# Redesigning a minibinder for a sulfur carrier protein

The target is the molybdopterin synthase sulfur carrier subunit from *Rhodopirellula* sp.: MIIEVLLFAAARELTGREAVQVEVEVSTPRQHGTAGTDISASGEGESAGEESAACVRASCIRQALMQQCPELQPLLPSCRIAVDCEYVGPDARVRPGAEVALIPPVSGG

The starting design is a 76-residue minibinder: NNNSLAARRERVRRMFKRQFGVTKKEERLFDERFEKVAEKIDEYLKEYGSVEVVYEAAIPMMLRMYIDVQKELRAQ

Structure prediction before any mutation:
Amino acid sequence: MIIEVLLFAAARELTGREAVQVEVEVSTPRQHGTAGTDISASGEGESAGEESAACVRASCIRQALMQQCPELQPLLPSCRIAVDCEYVGPDARVRPGAEVALIPPVSGG
Amino acid sequence: NNNSLAARRERVRRMFKRQFGVTKKEERLFDERFEKVAEKIDEYLKEYGSVEVVYEAAIPMMLRMYIDVQKELRAQ
Repeated sequence: MIIEVLLFAAARELTGREAVQVEVEVSTPRQHGTAGTDISASGEGESAGEESAACVRASCIRQALMQQCPELQPLLPSCRIAVDCEYVGPDARVRPGAEVALIPPVSGG
Repeated sequence: NNNSLAARRERVRRMFKRQFGVTKKEERLFDERFEKVAEKIDEYLKEYGSVEVVYEAAIPMMLRMYIDVQKELRAQ
């Protein structure tokens, strides 16, 4: 899943970019077995109705930024993530169409 | 005076410029768009009373506004 993350302030300065695109792995329980078998999905068959659940947690976006944008590594632990213009915690679910922003802490003036 | 509604609105504008790191290239468009939400900022100032409380209350609106500024500049 590709997520565009908007960059501001110090994050923009460190990367020289106004946005980055990161690939975030969508890890569902159904994909942990063999590729041709849905054994883990069969345990909770009604969860199969969520087979198009391409949501990721905000913490996964932070980890993808850490791995794919090394310039951001020193700043990332201090940054807040906003989804659709609302600050979110690490467990927030983020859909592919969501508007994601990385907001660094306010630096002194 | 420094406690006027307009002065407090200007302090809110400066706080968001620092928060987002508004650049010189962005500043003119940011100021134009801030004027379009200035009435809403004034409503917050009248309702909440302090610039710091208004700043926190306005984050979603201001983040929306600034993201739109960036999108416009990328489209140009």

The binder's third helix lies across a largely hydrophobic patch formed by the target's Leu6, Phe8, Cys85, Tyr87 and Ile103, while its first helix reaches target Ala9, Pro104 and Val106. Target Glu4, Arg12 and Glu99 supply salt bridges.

All structures and binding effects here are computed, not measured. Each round alters the current lead, meaning the best binder so far.

## Round 1: Leu63 to Trp, Lys71 to Asn

In the third helix, Leu63 packs against target Phe8, Cys85 and Ile103, and Lys71 pairs with target Glu99. Should these substitutions go forward? No, they are predicted to undermine binding. No reliable binding pose emerges. Tryptophan may crowd the patch, and asparagine cannot form a salt bridge.

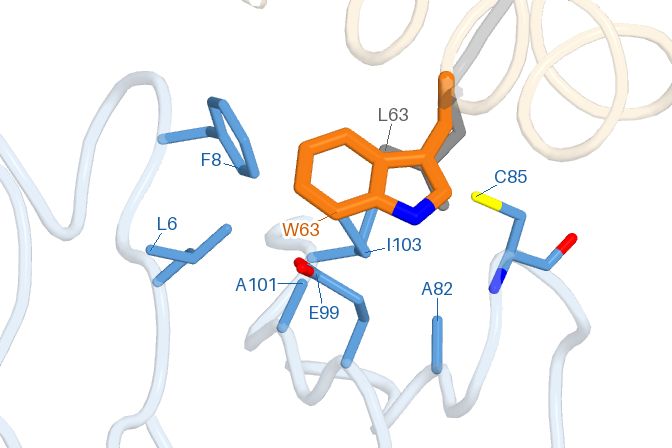
Leu63 to Trp near target Phe8, Cys85 and Ile103, with the old side chain gray, the new one orange and target residues blue. Here and below, any dashes link polar atoms that lie close in one sampled model; only those that persist from model to model count as bonds in the text.

## Round 2: Leu63 to Tyr

Would tyrosine alone, on that same patch, be a gain or a loss? A predicted loss. The binder again finds no convincing placement, suggesting that a rigid ring fits poorly where branched leucine sits.

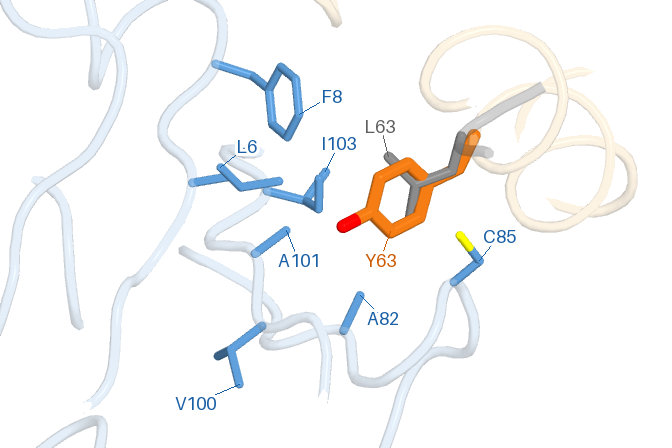
Leu63 to Tyr near target Phe8, Cys85 and Ile103.

## Round 3: Lys40 to Arg

Lys40, in the second helix, has no lasting contact with the target. Could arginine boost affinity? No, computed binding stays about level. Arginine keeps the charge and makes no steady contact either, so the lead stands.

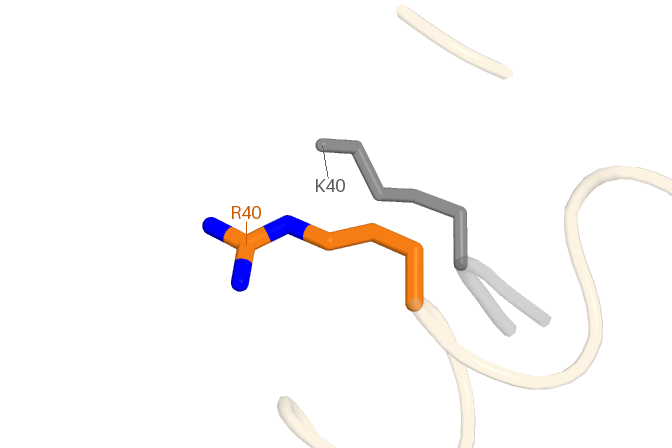
Lys40 to Arg, with no target residue close enough to draw.

## Round 4: Gly21 to Ala, Arg64 to Asn

Gly21, in a loop, grazes target Ala9 and Arg12, while Arg64 rests on target Cys85 and pairs with Glu99. Does this variant outperform the current lead? No, it is predicted to bind far worse. Its pose is uncertain. Asparagine lacks arginine's reach and charge, and alanine may strain the loop.

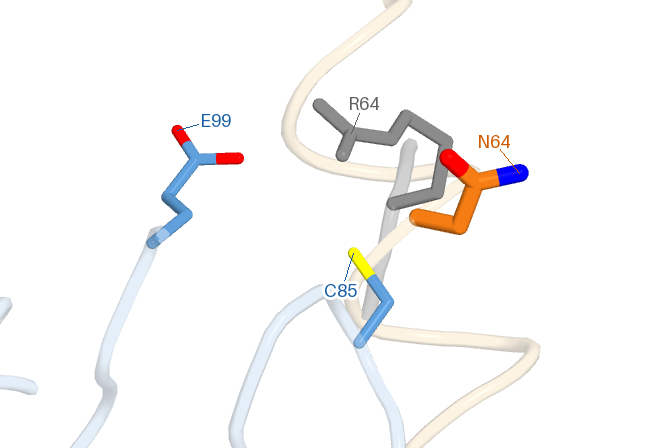
Arg64 to Asn near target Cys85 and Glu99.

## Round 5: Lys36 to Glu, Ala75 to Ser

Neither residue steadily touches the target. Do these substitutions weaken or strengthen the association? Neither, in the model. Both replacements stay out of the interface, probably why even a charge reversal passes unnoticed. They are not kept.

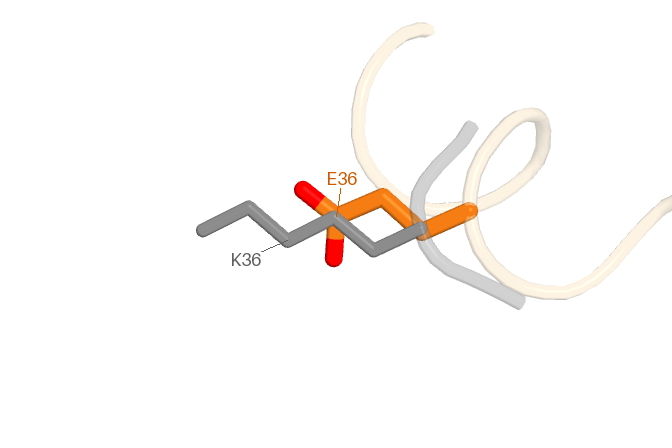
Lys36 to Glu, with no target residue close enough to draw.

## Round 6: Leu63 to Glu, Arg74 to Gly

Leu63 covers the hydrophobic patch, and Arg74 pairs with target Glu4. Are these substitutions worth keeping? No, predicted binding falls sharply. No dependable pose remains. Burying glutamate's charge is probably costly, while glycine removes a salt bridge and may loosen the helix.

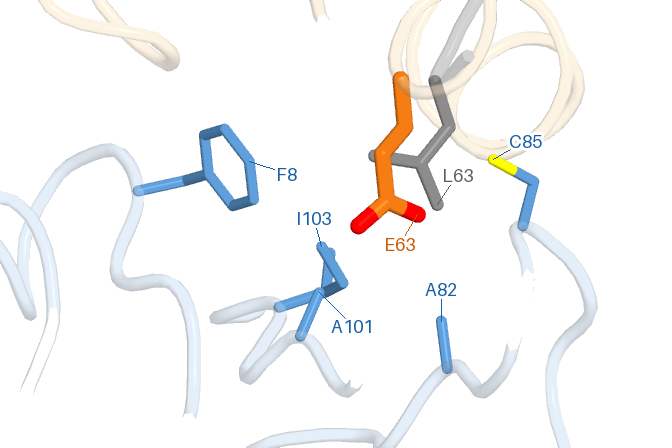
Leu63 to Glu near target Phe8, Cys85 and Ile103.

## Round 7: Gln19 to Ile, Ile67 to Trp

Gln19 hydrogen-bonds to the backbone of target Pro104 and touches Val106, while Ile67 packs against target Leu6, Phe8 and Glu99. Would this pair be a gain or a loss? A computed loss. The placement becomes unclear. Isoleucine's side chain cannot hydrogen-bond, and tryptophan may be too bulky.

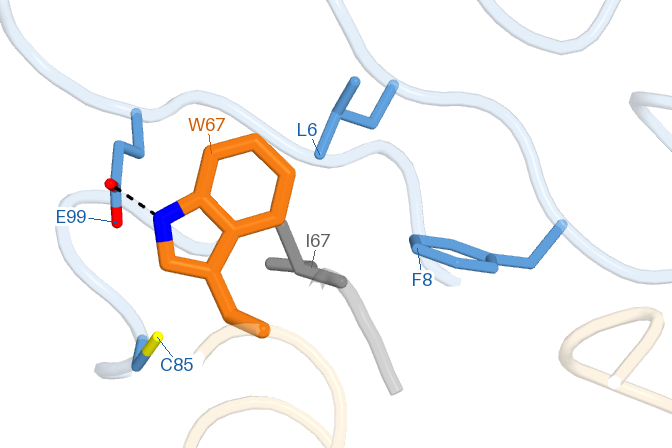
Ile67 to Trp near target Leu6, Phe8 and Glu99.

## Round 8: Phe20 to Leu, Leu63 to Trp

Phe20 shares a backbone hydrogen bond with target Ala9, and Leu63 sits on target Phe8, Cys85 and Ile103. Could this pair raise affinity? No, it is expected to reduce it greatly. No trustworthy pose appears. Tryptophan may again crowd the patch, though the two effects cannot be separated.

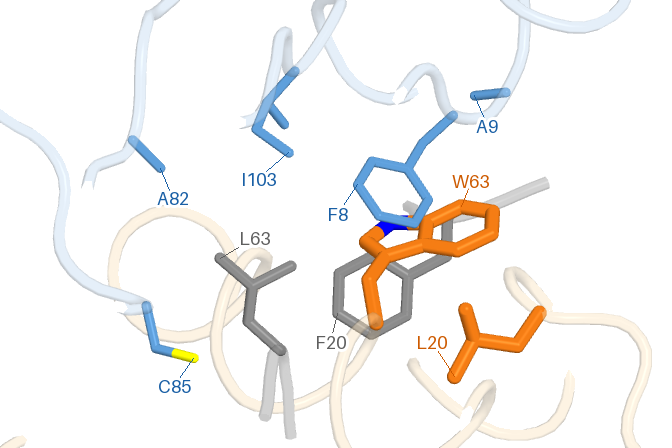
Leu63 to Trp and Phe20 to Leu near target Phe8, Ala9 and Ile103.

## Round 9: Tyr55 to His

Tyr55, in the third helix, only brushes target Val106. Does histidine outperform it? Yes, by a wide predicted margin, and this variant becomes the current lead.

His55 packs against target Val106. Binder Phe20 gains a backbone hydrogen bond to target Arg12, and binder Arg74 pairs with target Glu18, although binder Glu26 loses its salt bridge to Arg12. The smaller ring may let the whole binder settle more snugly.

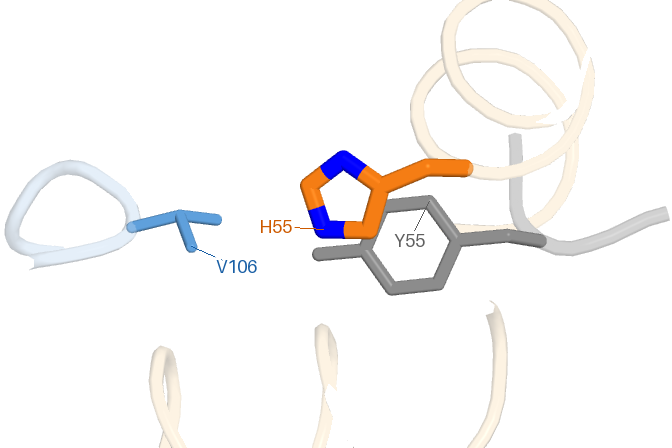
Tyr55 to His beside target Val106.

## Round 10: Arg18 to Trp, Arg74 to Met

Binder Arg18 lightly touches target Ala9 and Ser107, and Arg74 pairs with target Glu18. Do these substitutions weaken or strengthen binding? They weaken it in the model. Trp18 packs against target Val106, but Met74 holds no steady contact. The new packing perhaps fails to repay the lost salt bridge.

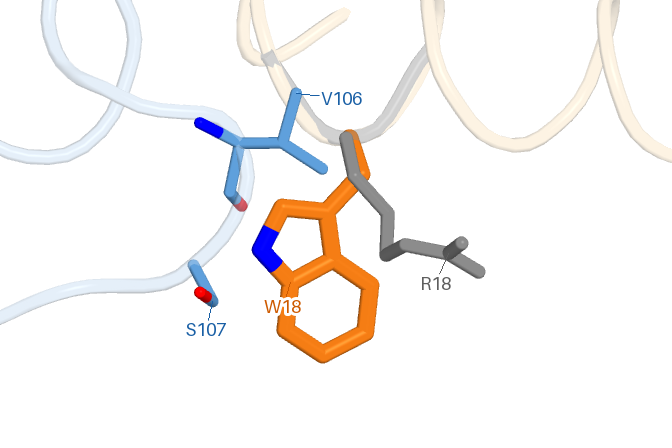
Arg18 to Trp near target Val106 and Ser107.

## Round 11: Phe20 to His

Phe20, in the first helix, hydrogen-bonds through its backbone to target Ala9 and Arg12. Should histidine take its place? No, predicted binding drops steeply. The pose becomes unreliable. Backbone bonds alone do not explain this, but a smaller, more polar ring may anchor this segment poorly beside the hydrophobic patch.

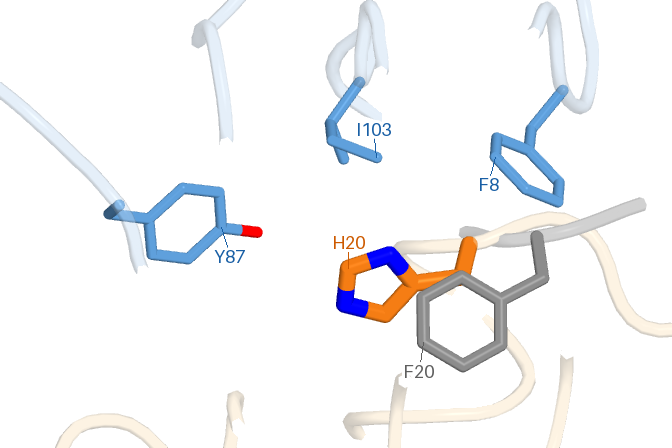
Phe20 to His near target Phe8, Tyr87 and Ile103.

## Round 12: Arg8 to Gln, Ile59 to Phe

Arg8 has no steady target contact, and Ile59, in the third helix, packs against target Tyr87. Would this pair be a gain or a loss? A predicted gain, and both substitutions join the current lead.

Phe59 reaches target Ala82 and Ile103 as well as Tyr87, while binder Gln19 loses its bond to target Pro104. Gln8 stays clear of the interface. Broader hydrophobic packing is a plausible cause, though this round cannot isolate it.

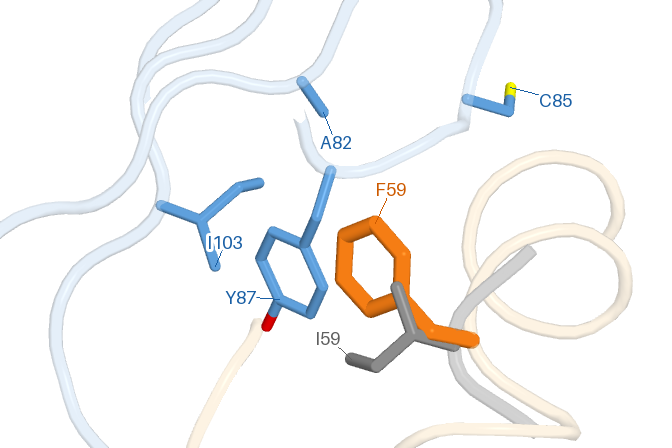
Ile59 to Phe near target Ala82, Tyr87 and Ile103.

## Round 13: Phe59 to Ile, Arg64 to Lys

Phe59 spans target Ala82, Tyr87 and Ile103, while Arg64 touches target Cys85 and pairs with Glu99. Could these substitutions tighten binding? No, they are expected to weaken it greatly.

Ile59 retains only target Tyr87, and Lys64 keeps Cys85 but loses the salt bridge despite its charge. Binder Gln19 regains target Pro104, but binder Ile67 slips off target Phe8. Both substitutions may contribute.

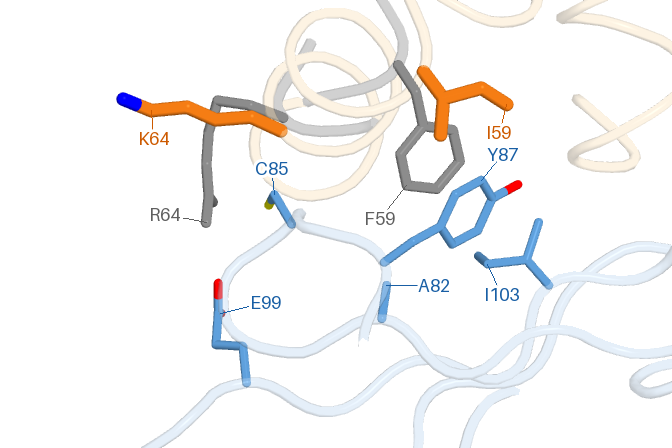
Phe59 to Ile and Arg64 to Lys near target Ala82, Cys85, Tyr87 and Glu99.

## Round 14: Asn1 to Gly, Met15 to Arg

Asn1 makes no lasting target contact, and Met15, in the first helix, skims target Val106. Does this variant outperform the current lead? Yes, it is predicted to bind better and takes over as lead.

Arg15 packs against target Val106, while Gly1 remains uninvolved. Arginine's hydrocarbon stem may cover the valine while its charge stays in water, but neither substitution is tested alone.

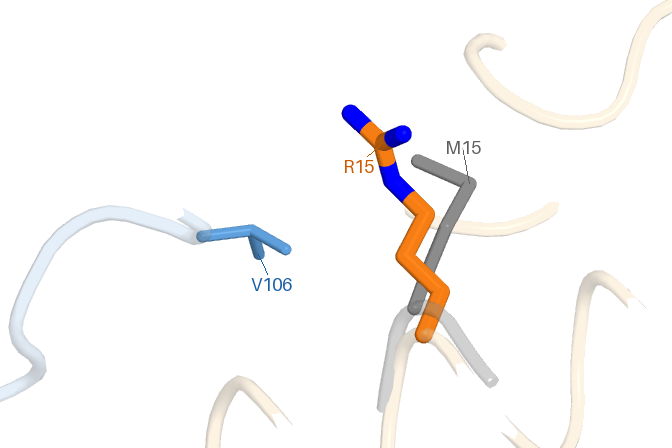
Met15 to Arg beside target Val106.

## Round 15: Phe20 to Tyr, Tyr66 to Glu

Phe20 makes backbone bonds to target Ala9 and Arg12, while Tyr66 packs against target Phe8 and hydrogen-bonds to Arg12. Does this pair weaken or strengthen the association? It is computed to weaken it.

Tyr20 keeps both bonds and adds packing on target Phe8. Glu66 still touches Phe8 but loses the bond to Arg12. Elsewhere, binder Arg18 bonds to target Ser107's backbone and binder Glu26 regains Arg12, while binder Glu56 leaves target Tyr87. The contacts give no clear explanation, though a charge against Phe8 may be costly.

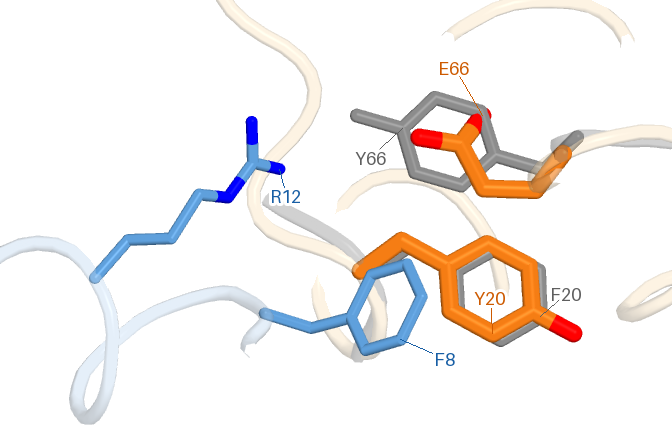
Phe20 to Tyr and Tyr66 to Glu near target Phe8 and Arg12.

## Round 16: Phe59 to Leu, Arg74 to Trp

Phe59 covers target Ala82, Tyr87 and Ile103, and Arg74 pairs with target Glu18. Should these substitutions be adopted? No, they bring a large predicted loss. Leu59 reaches only Tyr87, and Trp74 finds no steady partner. Binder Gln19 recovers its bond to target Pro104, apparently too little to offset the lost packing and salt bridge.

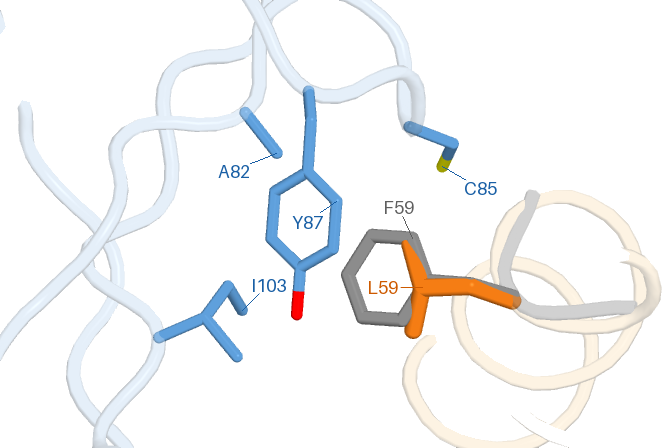
Phe59 to Leu near target Ala82, Tyr87 and Ile103.

## Round 17: Phe59 to Tyr

This adds one hydroxyl to the ring resting on target Ala82, Tyr87 and Ile103. Would it be a gain or a loss? A large computed loss. Tyr59 keeps Tyr87 and Ile103 but loses Ala82, and binder Glu56 no longer packs against Tyr87. The hydroxyl probably lacks room or a polar partner.

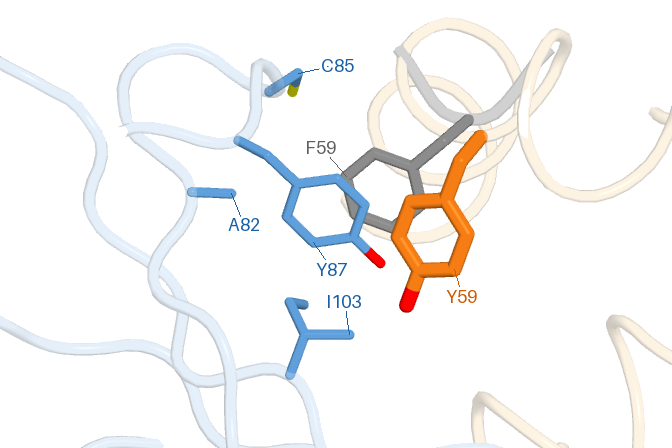
Phe59 to Tyr near target Ala82, Tyr87 and Ile103.

## What this target wants from a binder

The best design comes from round 14 and is predicted to bind far better than the start. It carries Asn1 to Gly, Arg8 to Gln, Met15 to Arg, Tyr55 to His and Ile59 to Phe.

Its sequence is: GNNSLAAQRERVRRRFKRQFGVTKKEERLFDERFEKVAEKIDEYLKEYGSVEVVHEAAFPMMLRMYIDVQKELRAQ

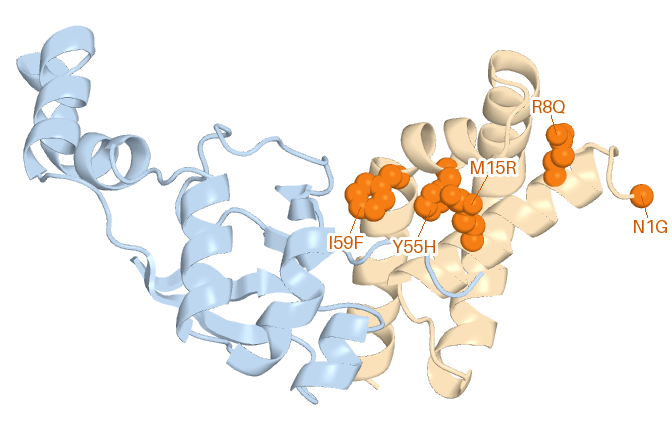
The final complex, with the target pale blue, the binder pale orange and side chains that differ from the start as orange spheres.

The predictions favor a closely fitted hydrophobic center on the binder's third helix: phenylalanine at 59 over target Ala82, Tyr87 and Ile103, leucine at 63 against Phe8, Cys85 and Ile103, and isoleucine at 67 against Leu6 and Phe8. They prefer histidine to tyrosine at 55, although His55 makes no steady contact in the final model and may help indirectly.

Around that center, they favor keeping the salt bridges from binder Arg64 and Lys71 to target Glu99, Arg74 to target Glu18, and Glu56 to target Arg80, though none is tested alone. Binder Phe20, Gly21 and Tyr66 hydrogen-bond to target Arg12, while the long side chains of binder Arg15, Arg18 and Gln19 cover target Val106.

The clearest substitutions to avoid are tyrosine at 59 or 63 and histidine at 20. Paired changes also caution against aliphatic residues at 59, tryptophan at 63 or 67, glutamate at 63 or 66, and giving up arginine at 64 or 74.